The target is a DsrE/DsrF-like family protein from Eubacteriales.

Target sequence: MELMKVVFHINEIDKWKTVLANTNNFIKDIGKENVKVEIVANGAAVLIFATSDQNKKNIEIDEISRLSTIGVKINLCKNSLIGFDINDTTLPEYTEVVPSAITKLVKLQMEGYAYIKP

Starting antibody Fv, numbered sequentially along each chain: VH: QVQLVQSGAEVKKPGASVKVSCKAFGYFFIYALMHWVRQAPGQGLEWVGWIFIFLGVARYAQKFQGRVTMTRDTSISTAYMELSRLRSDDTAVYYCARQDVNSKVNAMQYWGQGTMVTVSS VL: DIQMTQSPSSVSASVGDRVTIACQASQSISDSLNWYQQRPGKAPQLLIYKASNLASGVPSRFSGSGSGTDFTLTINSLQPEDFATYYCQQDLIMPLTFGGGTKLEIK

Co-folded model of the target and the binder:
């Protein structure tokens, strides 16, 4: 079966609710067995993961974690993390740190991912 | 429109602690970094750190790590900076400055009036 | 840490003059540079963000340029209220760092 592939690009922290809702709607509409979903976050969007205590989470973090368990890939731009002094060791294990959000977005689109920035 | 009002001047002895407040009036946007920047008399500006208002997470310049704590209370639109184990070279005006992280400006756009902290024996 | 070097440290000028202030970063910061004005006894005020964008309410006689390591602030047709100290500041990498300042004095 041909997979429907989408990459959501987020660079504003207050857009997480919209991106997560769009991700849920896409998976619900097409079925999780028929999709590949990646999220690429850069800029201020990475601040959702700014925590000195991994026990403190918010609703968006809980939803990101749940989506990762059903196969959604969470990519965080290294340059953005450095810019906000977010240490890789404090990030949830389900996250992937990528050297550049732009490069990741280009690679995914070359692999047939549709690009959506809400 | 946005106004940051800081607590009054403090005189402290070496070894003491000081806690400076910064209260926002008007619009208080929680997707913001509250920075603290200090200026010794006749000197330039020095970044102390920031606190992310939404999550309450702070980051500090390495020279202040272990002596500074930044907190906030969103119910009263107030950020705090506490500096402990004061020494004479901590004498400075301490400014709070807000950066709205989703704004195009995305820089320290709004500044408090400053709080003079004098450390003398 | 990224060091920010400003030149000159002070400049004397007359109303109506054109003044240029330089800022150098110790490594490339792309366009992640801001300019602040500080009048005597007052808090700093943002003038320019991302190297060249005027902050809200800043007169058009102010302009910023540069990228990488070399940046300039230009004031065209200097006004009496422009006599102040000017700071550049990088925000690419923590810790955030300021230049040493340039004091602009009336001649």
């Amino acid at each position: 079966m041909e997979l429907m592939k989408v990459v959501f690009h987020i660079n504003e922290i207050d857009k997480w609710k919209t991106v997560l809702a769009n991700t849920n709607n896409f998976i619900k509409d097409i079925g999780k067995e028929n999709v590949k979903v990646e999220i690429v976050a850069n800029g201020a969007a990475v601040l959702i993961f700014a925590t000195s205590d991994q026990n403190k989470k918010n609703i968006e973090i809980d939803e990101i974690s749940r989506l990762s368990t059903i196969g959604v890939k969470i990519n965080l731009c290294k340059n953005s993390l450095i810019g906000f002094d977010i240490n890789d060791t404090t990030l949830p294990e389900y996250t992937e740190v990528v050297p550049s959000a732009i490069t990741k977005l280009v690679k995914l689109q070359m692999e047939g991912y549709a690009y959506i920035k809400p | 429109q946005v106004q940051l009002v800081q607590s009054g001047a403090e005189v402290k002895k070496p070894g003491a602690s000081v806690k400076v407040s910064c209260k926002a009036f008007g619009y208080f946007f929680i997707y913001a970094l509250m920075h603290w920047v200090r200026q010794a008399p006749g000197q330039g500006l020095e970044w102390v750190g920031w606190i992310f208002i939404f999550l309450g997470v702070a980051r500090y310049a390495q020279k202040f790590q272990g002596r500074v704590t930044m907190t906030r209370d969103t119910s009263i639109s107030t950020a705090y900076m506490e500096l402990s184990r004061l020494r004479s070279d901590d004498t400075a005006v301490y400014y709070c400055a807000r950066q709205d992280v989703n704004s195009k400006v995305n820089a320290m756009q709004y500044w408090g009036q400053g709080t003079m902290v004098t450390v003398s024996s | 840490d990224i060091q920010m070097t400003q030149s000159p440290s002070s400049v004397s000028a007359s109303v109506g003059d054109r003044v240029t202030i330089a800022c150098q970063a110790s490594q490339s910061i792309s366009d992640s540079l801001n300019w602040y004005q500080q009048r005597p006894g007052k808090a700093p005020q943002l003038l320019i963000y991302k190297a060249s964008n005027l902050a809200s309410g800043v007169p058009s006689r102010f302009s910023g340029s540069g990228s990488g390591t070399d940046f300039t602030l230009t004031i065209n047709s200097l006004q009496p209220e422009d006599f102040a100290t000017y700071y550049c500041q990088q925000d690419l990498i923590m810790p955030l760092t300021f230049g040493g300042g340039t004091k602009l004095e009336i001649k």

All structures and outcomes are computed predictions, with no laboratory measurement behind them.

Heavy-chain L55D/R59T is a large predicted loss for binding. In the starting design, heavy-chain Leu55 rests against target Ile48 and Asn58, while heavy-chain Arg59 forms a salt bridge with target Asp85 and a hydrogen bond to its backbone. The variant cannot be placed reliably on the target. Either a charge beside target Ile48 or the missing salt bridge could be responsible. The starting sequence remains the working design.

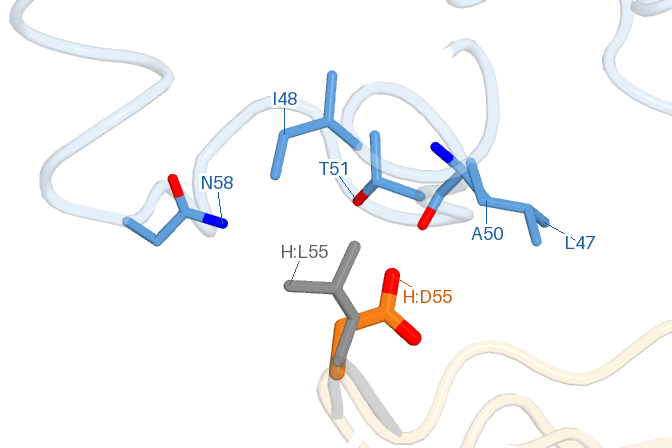
Heavy-chain L55D overlaid on the earlier design's pose, with the old side chain in gray, the new one in orange and target residues, including Ile48 and Asn58, in blue. These views use one predicted model apiece and draw its polar contacts as dashes; the description keeps to bonds found in a majority of the models.

With heavy-chain L55W/N102L in place, predicted binding falls sharply. Heavy-chain Asn102, in CDR-H3, lies against target Glu12 and hydrogen-bonds to target Asp14 and the Ile13 backbone. A leucine side chain cannot form these bonds, and tryptophan may crowd target Ile48. No dependable complex emerges, so the two effects cannot be separated.

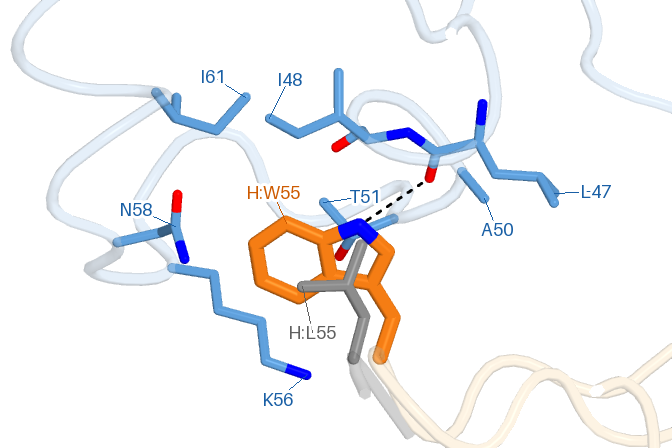
Heavy-chain L55W near target Leu47, Ile48, Ala50 and Asn58.

The predicted consequence of heavy-chain F54Y is strengthened binding. The original phenylalanine, in CDR-H2, only grazes target Ile48 and Asn58, whereas tyrosine hydrogen-bonds to Glu60 on a target helix. The added hydroxyl probably accounts for the gain, since it gives the carboxylate a donor while preserving the aromatic ring. F54Y joins the working design.

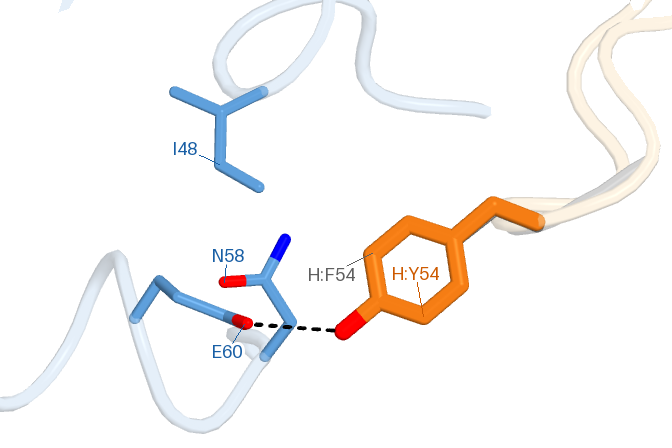
Heavy-chain F54Y with target Ile48, Asn58 and Glu60.

By the model's reckoning, the heavy-chain Y31N/R59V variant is a much weaker binder than the working design. Heavy-chain Tyr31, in CDR-H1, covers target Ile13 and Asp14, and asparagine offers far less surface for that purpose. Valine cannot reproduce the arginine's pairing with target Asp85. The variant's position on the target is uncertain, and either substitution may contribute.

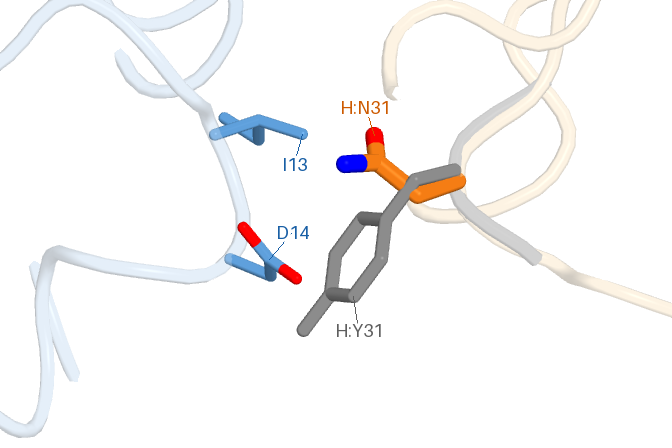
Heavy-chain Y31N overlaid on the earlier design's pose, beside target Ile13 and Asp14.

Heavy-chain Y31F/L55I is expected to weaken the complex greatly. Both substitutions are conservative: one removes the hydroxyl from the ring lying against target Ile13 and Asp14, and the other moves the branch point of the side chain touching target Ile48. Even so, the model finds no convincing binding arrangement. The earlier contacts do not explain a loss of this size.

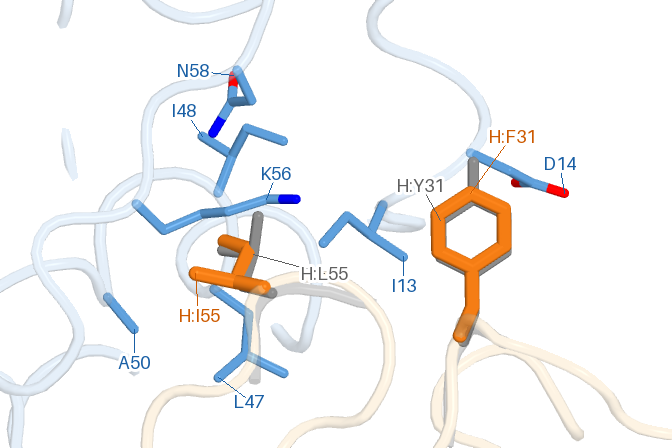
Heavy-chain Y31F/L55I with target Ile13, Asp14, Ile48 and Asn58.

Against this target, the heavy-chain N102G variant is predicted to be a far worse binder than the working design. Glycine removes the side chain that meets target Glu12, Ile13 and Asp14, and the complex is no longer modelled reliably. This single substitution shows that the position matters in its own right, probably through its hydrogen bonds, although glycine may also loosen the loop.

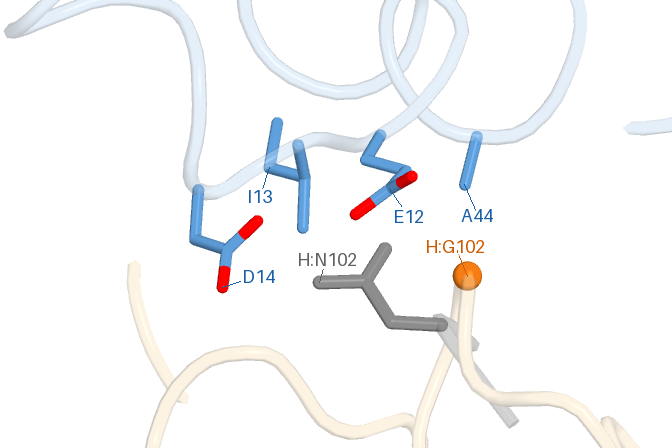
Heavy-chain N102G with target Glu12, Ile13, Asp14 and Ala44.

Heavy-chain L33Y/L55F is a large loss for computed binding. In the working design, heavy-chain Leu33 contacts target Phe84 and heavy-chain Leu55 contacts target Ile48. Larger, stiffer aromatic side chains may fit poorly at one or both of these hydrophobic sites, but the variant yields no trustworthy structure in which to check this.

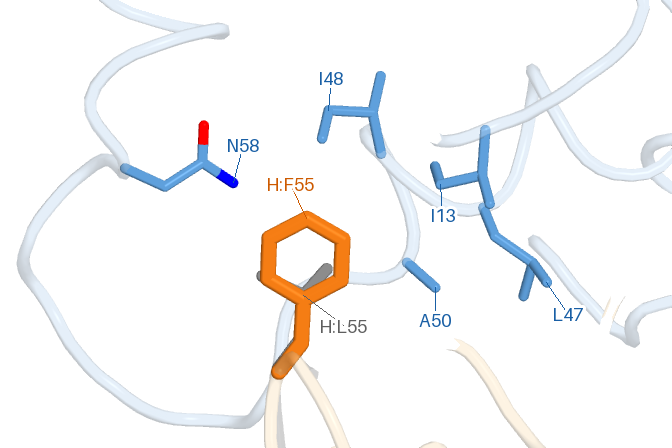
Heavy-chain L55F overlaid on the earlier design's pose, near target Leu47, Ile48 and Asn58.

With heavy-chain N102D and light-chain I93R in place, predicted binding rises. The aspartate keeps the asparagine's contact with target Glu12 and its hydrogen bond to the Ile13 backbone. It also presses against target Ile13 and bonds to the Asp14 backbone. A carboxylate is a good acceptor for backbone amides, which may offset the nearby negative charge of target Asp14. In CDR-L3, light-chain Arg93 reaches target Ile82, whereas the isoleucine makes no lasting contact. Neither substitution can be credited alone, and both enter the working design.

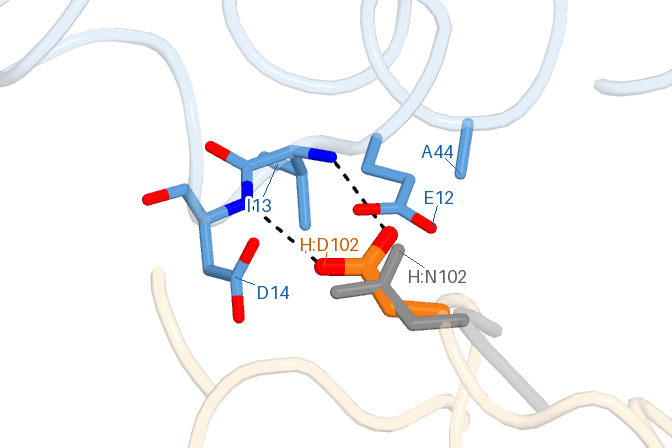
Heavy-chain N102D with target Glu12, Ile13, Asp14 and Ala44.

The modelled consequence of heavy-chain Y54K/D102N is greatly weakened binding. Heavy-chain Tyr54 by now sits against target Ile48 and Glu60 and retains its hydrogen bond to the latter. Lysine holds no stable contact, despite a charge complementary to that glutamate, and neighbouring heavy-chain Leu55 loses target Asn58. The restored asparagine still bonds to target Asp14 and the Ile13 backbone, but lacks the aspartate's packing on Glu12 and Ile13. Both sites give up contacts, so both may share in the loss.

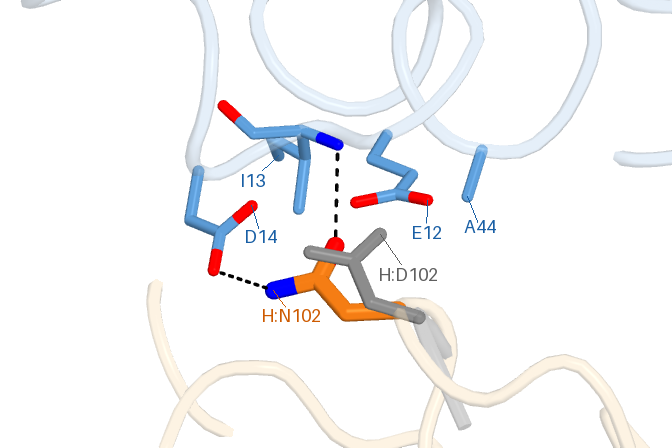
Heavy-chain D102N with target Glu12, Ile13, Asp14 and Ala44.

The model rates the heavy-chain Y54F/D102G variant a much weaker binder than the working design. It lacks both the hydroxyl that bonds to target Glu60 and the carboxylate that bonds to the backbone of target Ile13 and Asp14. No well-defined complex results, in keeping with the earlier single substitutions, in which phenylalanine and glycine are each the less favored residue.

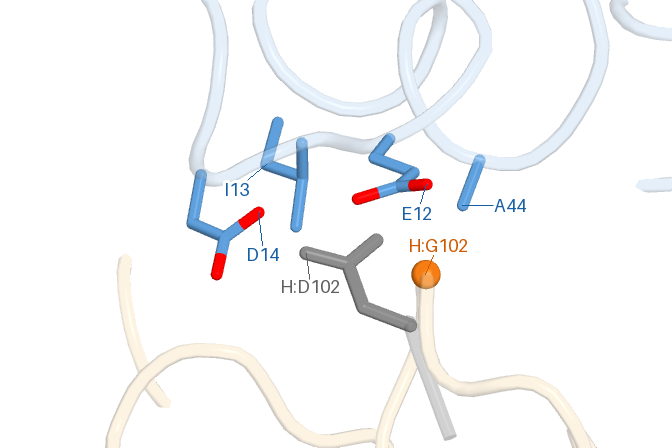
Heavy-chain D102G with target Glu12, Ile13, Asp14 and Ala44.

Heavy-chain D102V is expected to weaken the complex. Valine touches target Asp14 but gives up the packing on target Glu12 and Ile13, along with the backbone hydrogen bonds. Since valine is close to aspartate in size, the result suggests that filling the space is not enough without a hydrogen-bond acceptor.

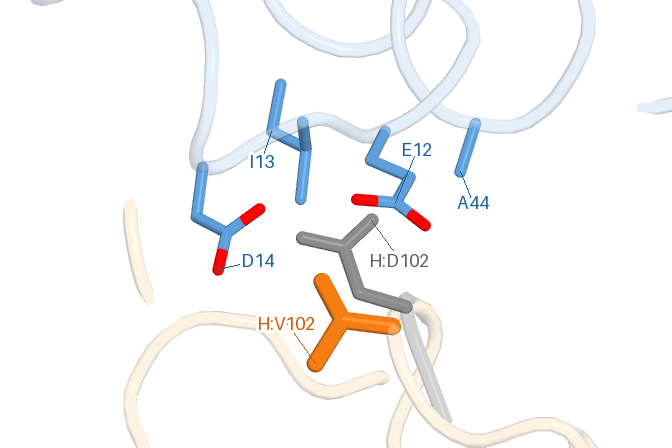
Heavy-chain D102V with target Glu12, Ile13, Asp14 and Ala44.

Toward the target, the heavy-chain L55S variant is a worse predicted binder than the working design. Serine trades the leucine's contacts with target Ile48 and Asn58 for a hydrogen bond to the backbone of target Ala50. Heavy-chain Tyr54 also stops packing against target Glu60. The new bond apparently does not repay the lost nonpolar surface, which may also help to seat the adjacent tyrosine.

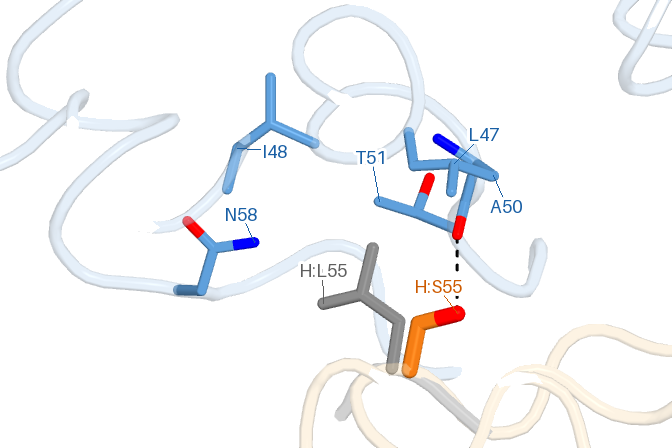
Heavy-chain L55S with target Ile48, Ala50 and Asn58.

Heavy-chain D102K is a large predicted loss for binding. Lysine replaces the like-charge pairing with a salt bridge to target Asp14, but forfeits the backbone hydrogen bonds and the packing on target Glu12 and Ile13. A short side chain that engages the backbone seems to matter more here than charge complementarity.

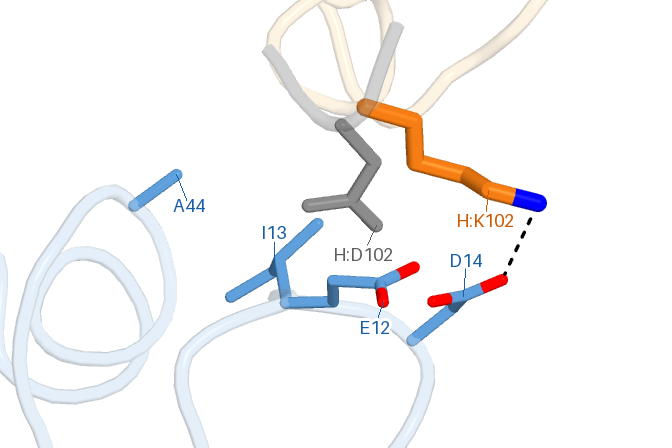
Heavy-chain D102K with target Glu12, Ile13, Asp14 and Ala44.

With heavy-chain V57I in place, computed binding falls. The valine, in CDR-H2, lies along target loop residues Ala50, Thr51 and Ser52. Isoleucine keeps the first two contacts but loses the third despite being larger, so its extra carbon may disturb a close fit.

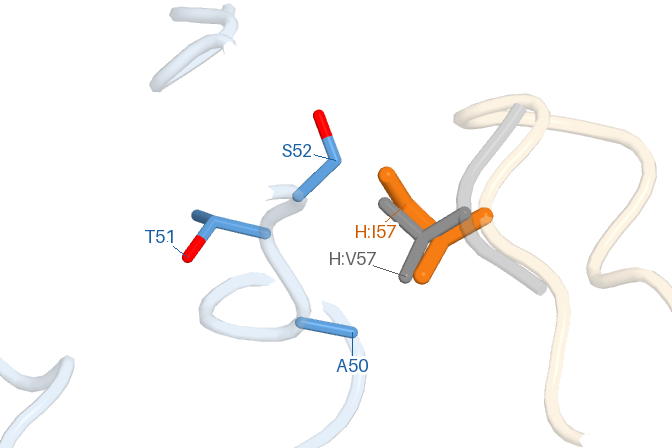
Heavy-chain V57I with target Ala50, Thr51 and Ser52.

The expected consequence of heavy-chain D102W is severely weakened binding. Tryptophan cannot accept the hydrogen bonds that aspartate receives from the backbone of target Ile13 and Asp14, and its ring is probably too bulky for the site. The model cannot settle on a placement for this variant.

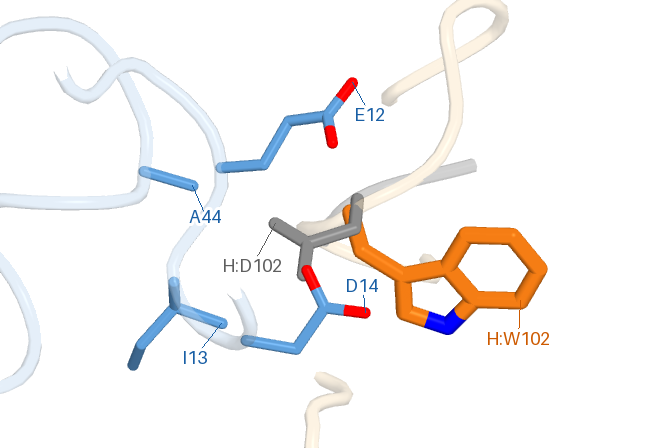
Heavy-chain D102W with target Glu12, Ile13, Asp14 and Ala44.

The best design overall carries heavy-chain F54Y/N102D and light-chain I93R. Its interface is modelled with confidence, and it is predicted to bind far better than the starting design.

Final sequence: VH: QVQLVQSGAEVKKPGASVKVSCKAFGYFFIYALMHWVRQAPGQGLEWVGWIFIYLGVARYAQKFQGRVTMTRDTSISTAYMELSRLRSDDTAVYYCARQDVDSKVNAMQYWGQGTMVTVSS VL: DIQMTQSPSSVSASVGDRVTIACQASQSISDSLNWYQQRPGKAPQLLIYKASNLASGVPSRFSGSGSGTDFTLTINSLQPEDFATYYCQQDLRMPLTFGGGTKLEIK

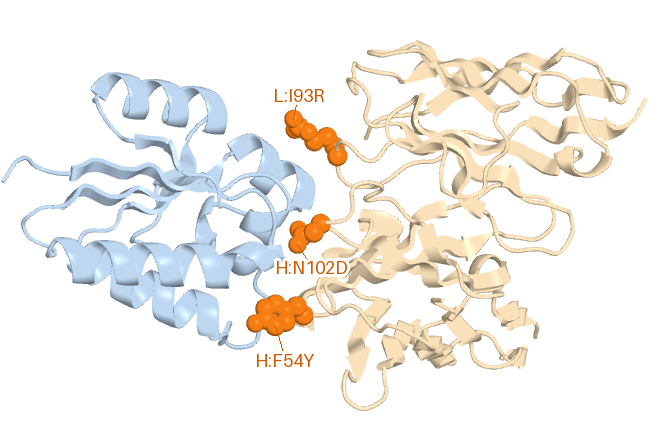
The whole final complex, with the target in pale blue, the binder in pale orange and the side chains that differ from the start as orange spheres.

The predictions favor a short hydrogen-bond acceptor at heavy-chain position 102, facing the backbone of target Ile13 and Asp14. Aspartate does best there, in combination with light-chain Arg93 against target Ile82. In heavy-chain CDR-H2, they favor Tyr54 to bond with target Glu60, Leu55 to cover target Ile48, and the compact Val57 against the target's Ala50–Ser52 loop.

Heavy-chain Tyr31 on target Ile13 and Asp14, heavy-chain Leu33 on target Phe84 and heavy-chain Arg59 paired with target Asp85 also appear worth keeping, although each is changed only alongside another substitution. Heavy-chain Trp50, Phe52 and Val101 and light-chain Met94 supply further packing but remain untested.

The predictions disfavor glycine, valine, lysine and tryptophan at heavy-chain position 102, serine at 55 and isoleucine at 57. More generally, they weigh against gaining a salt bridge or an isolated hydrogen bond at the cost of close packing and existing bonds to the target's backbone.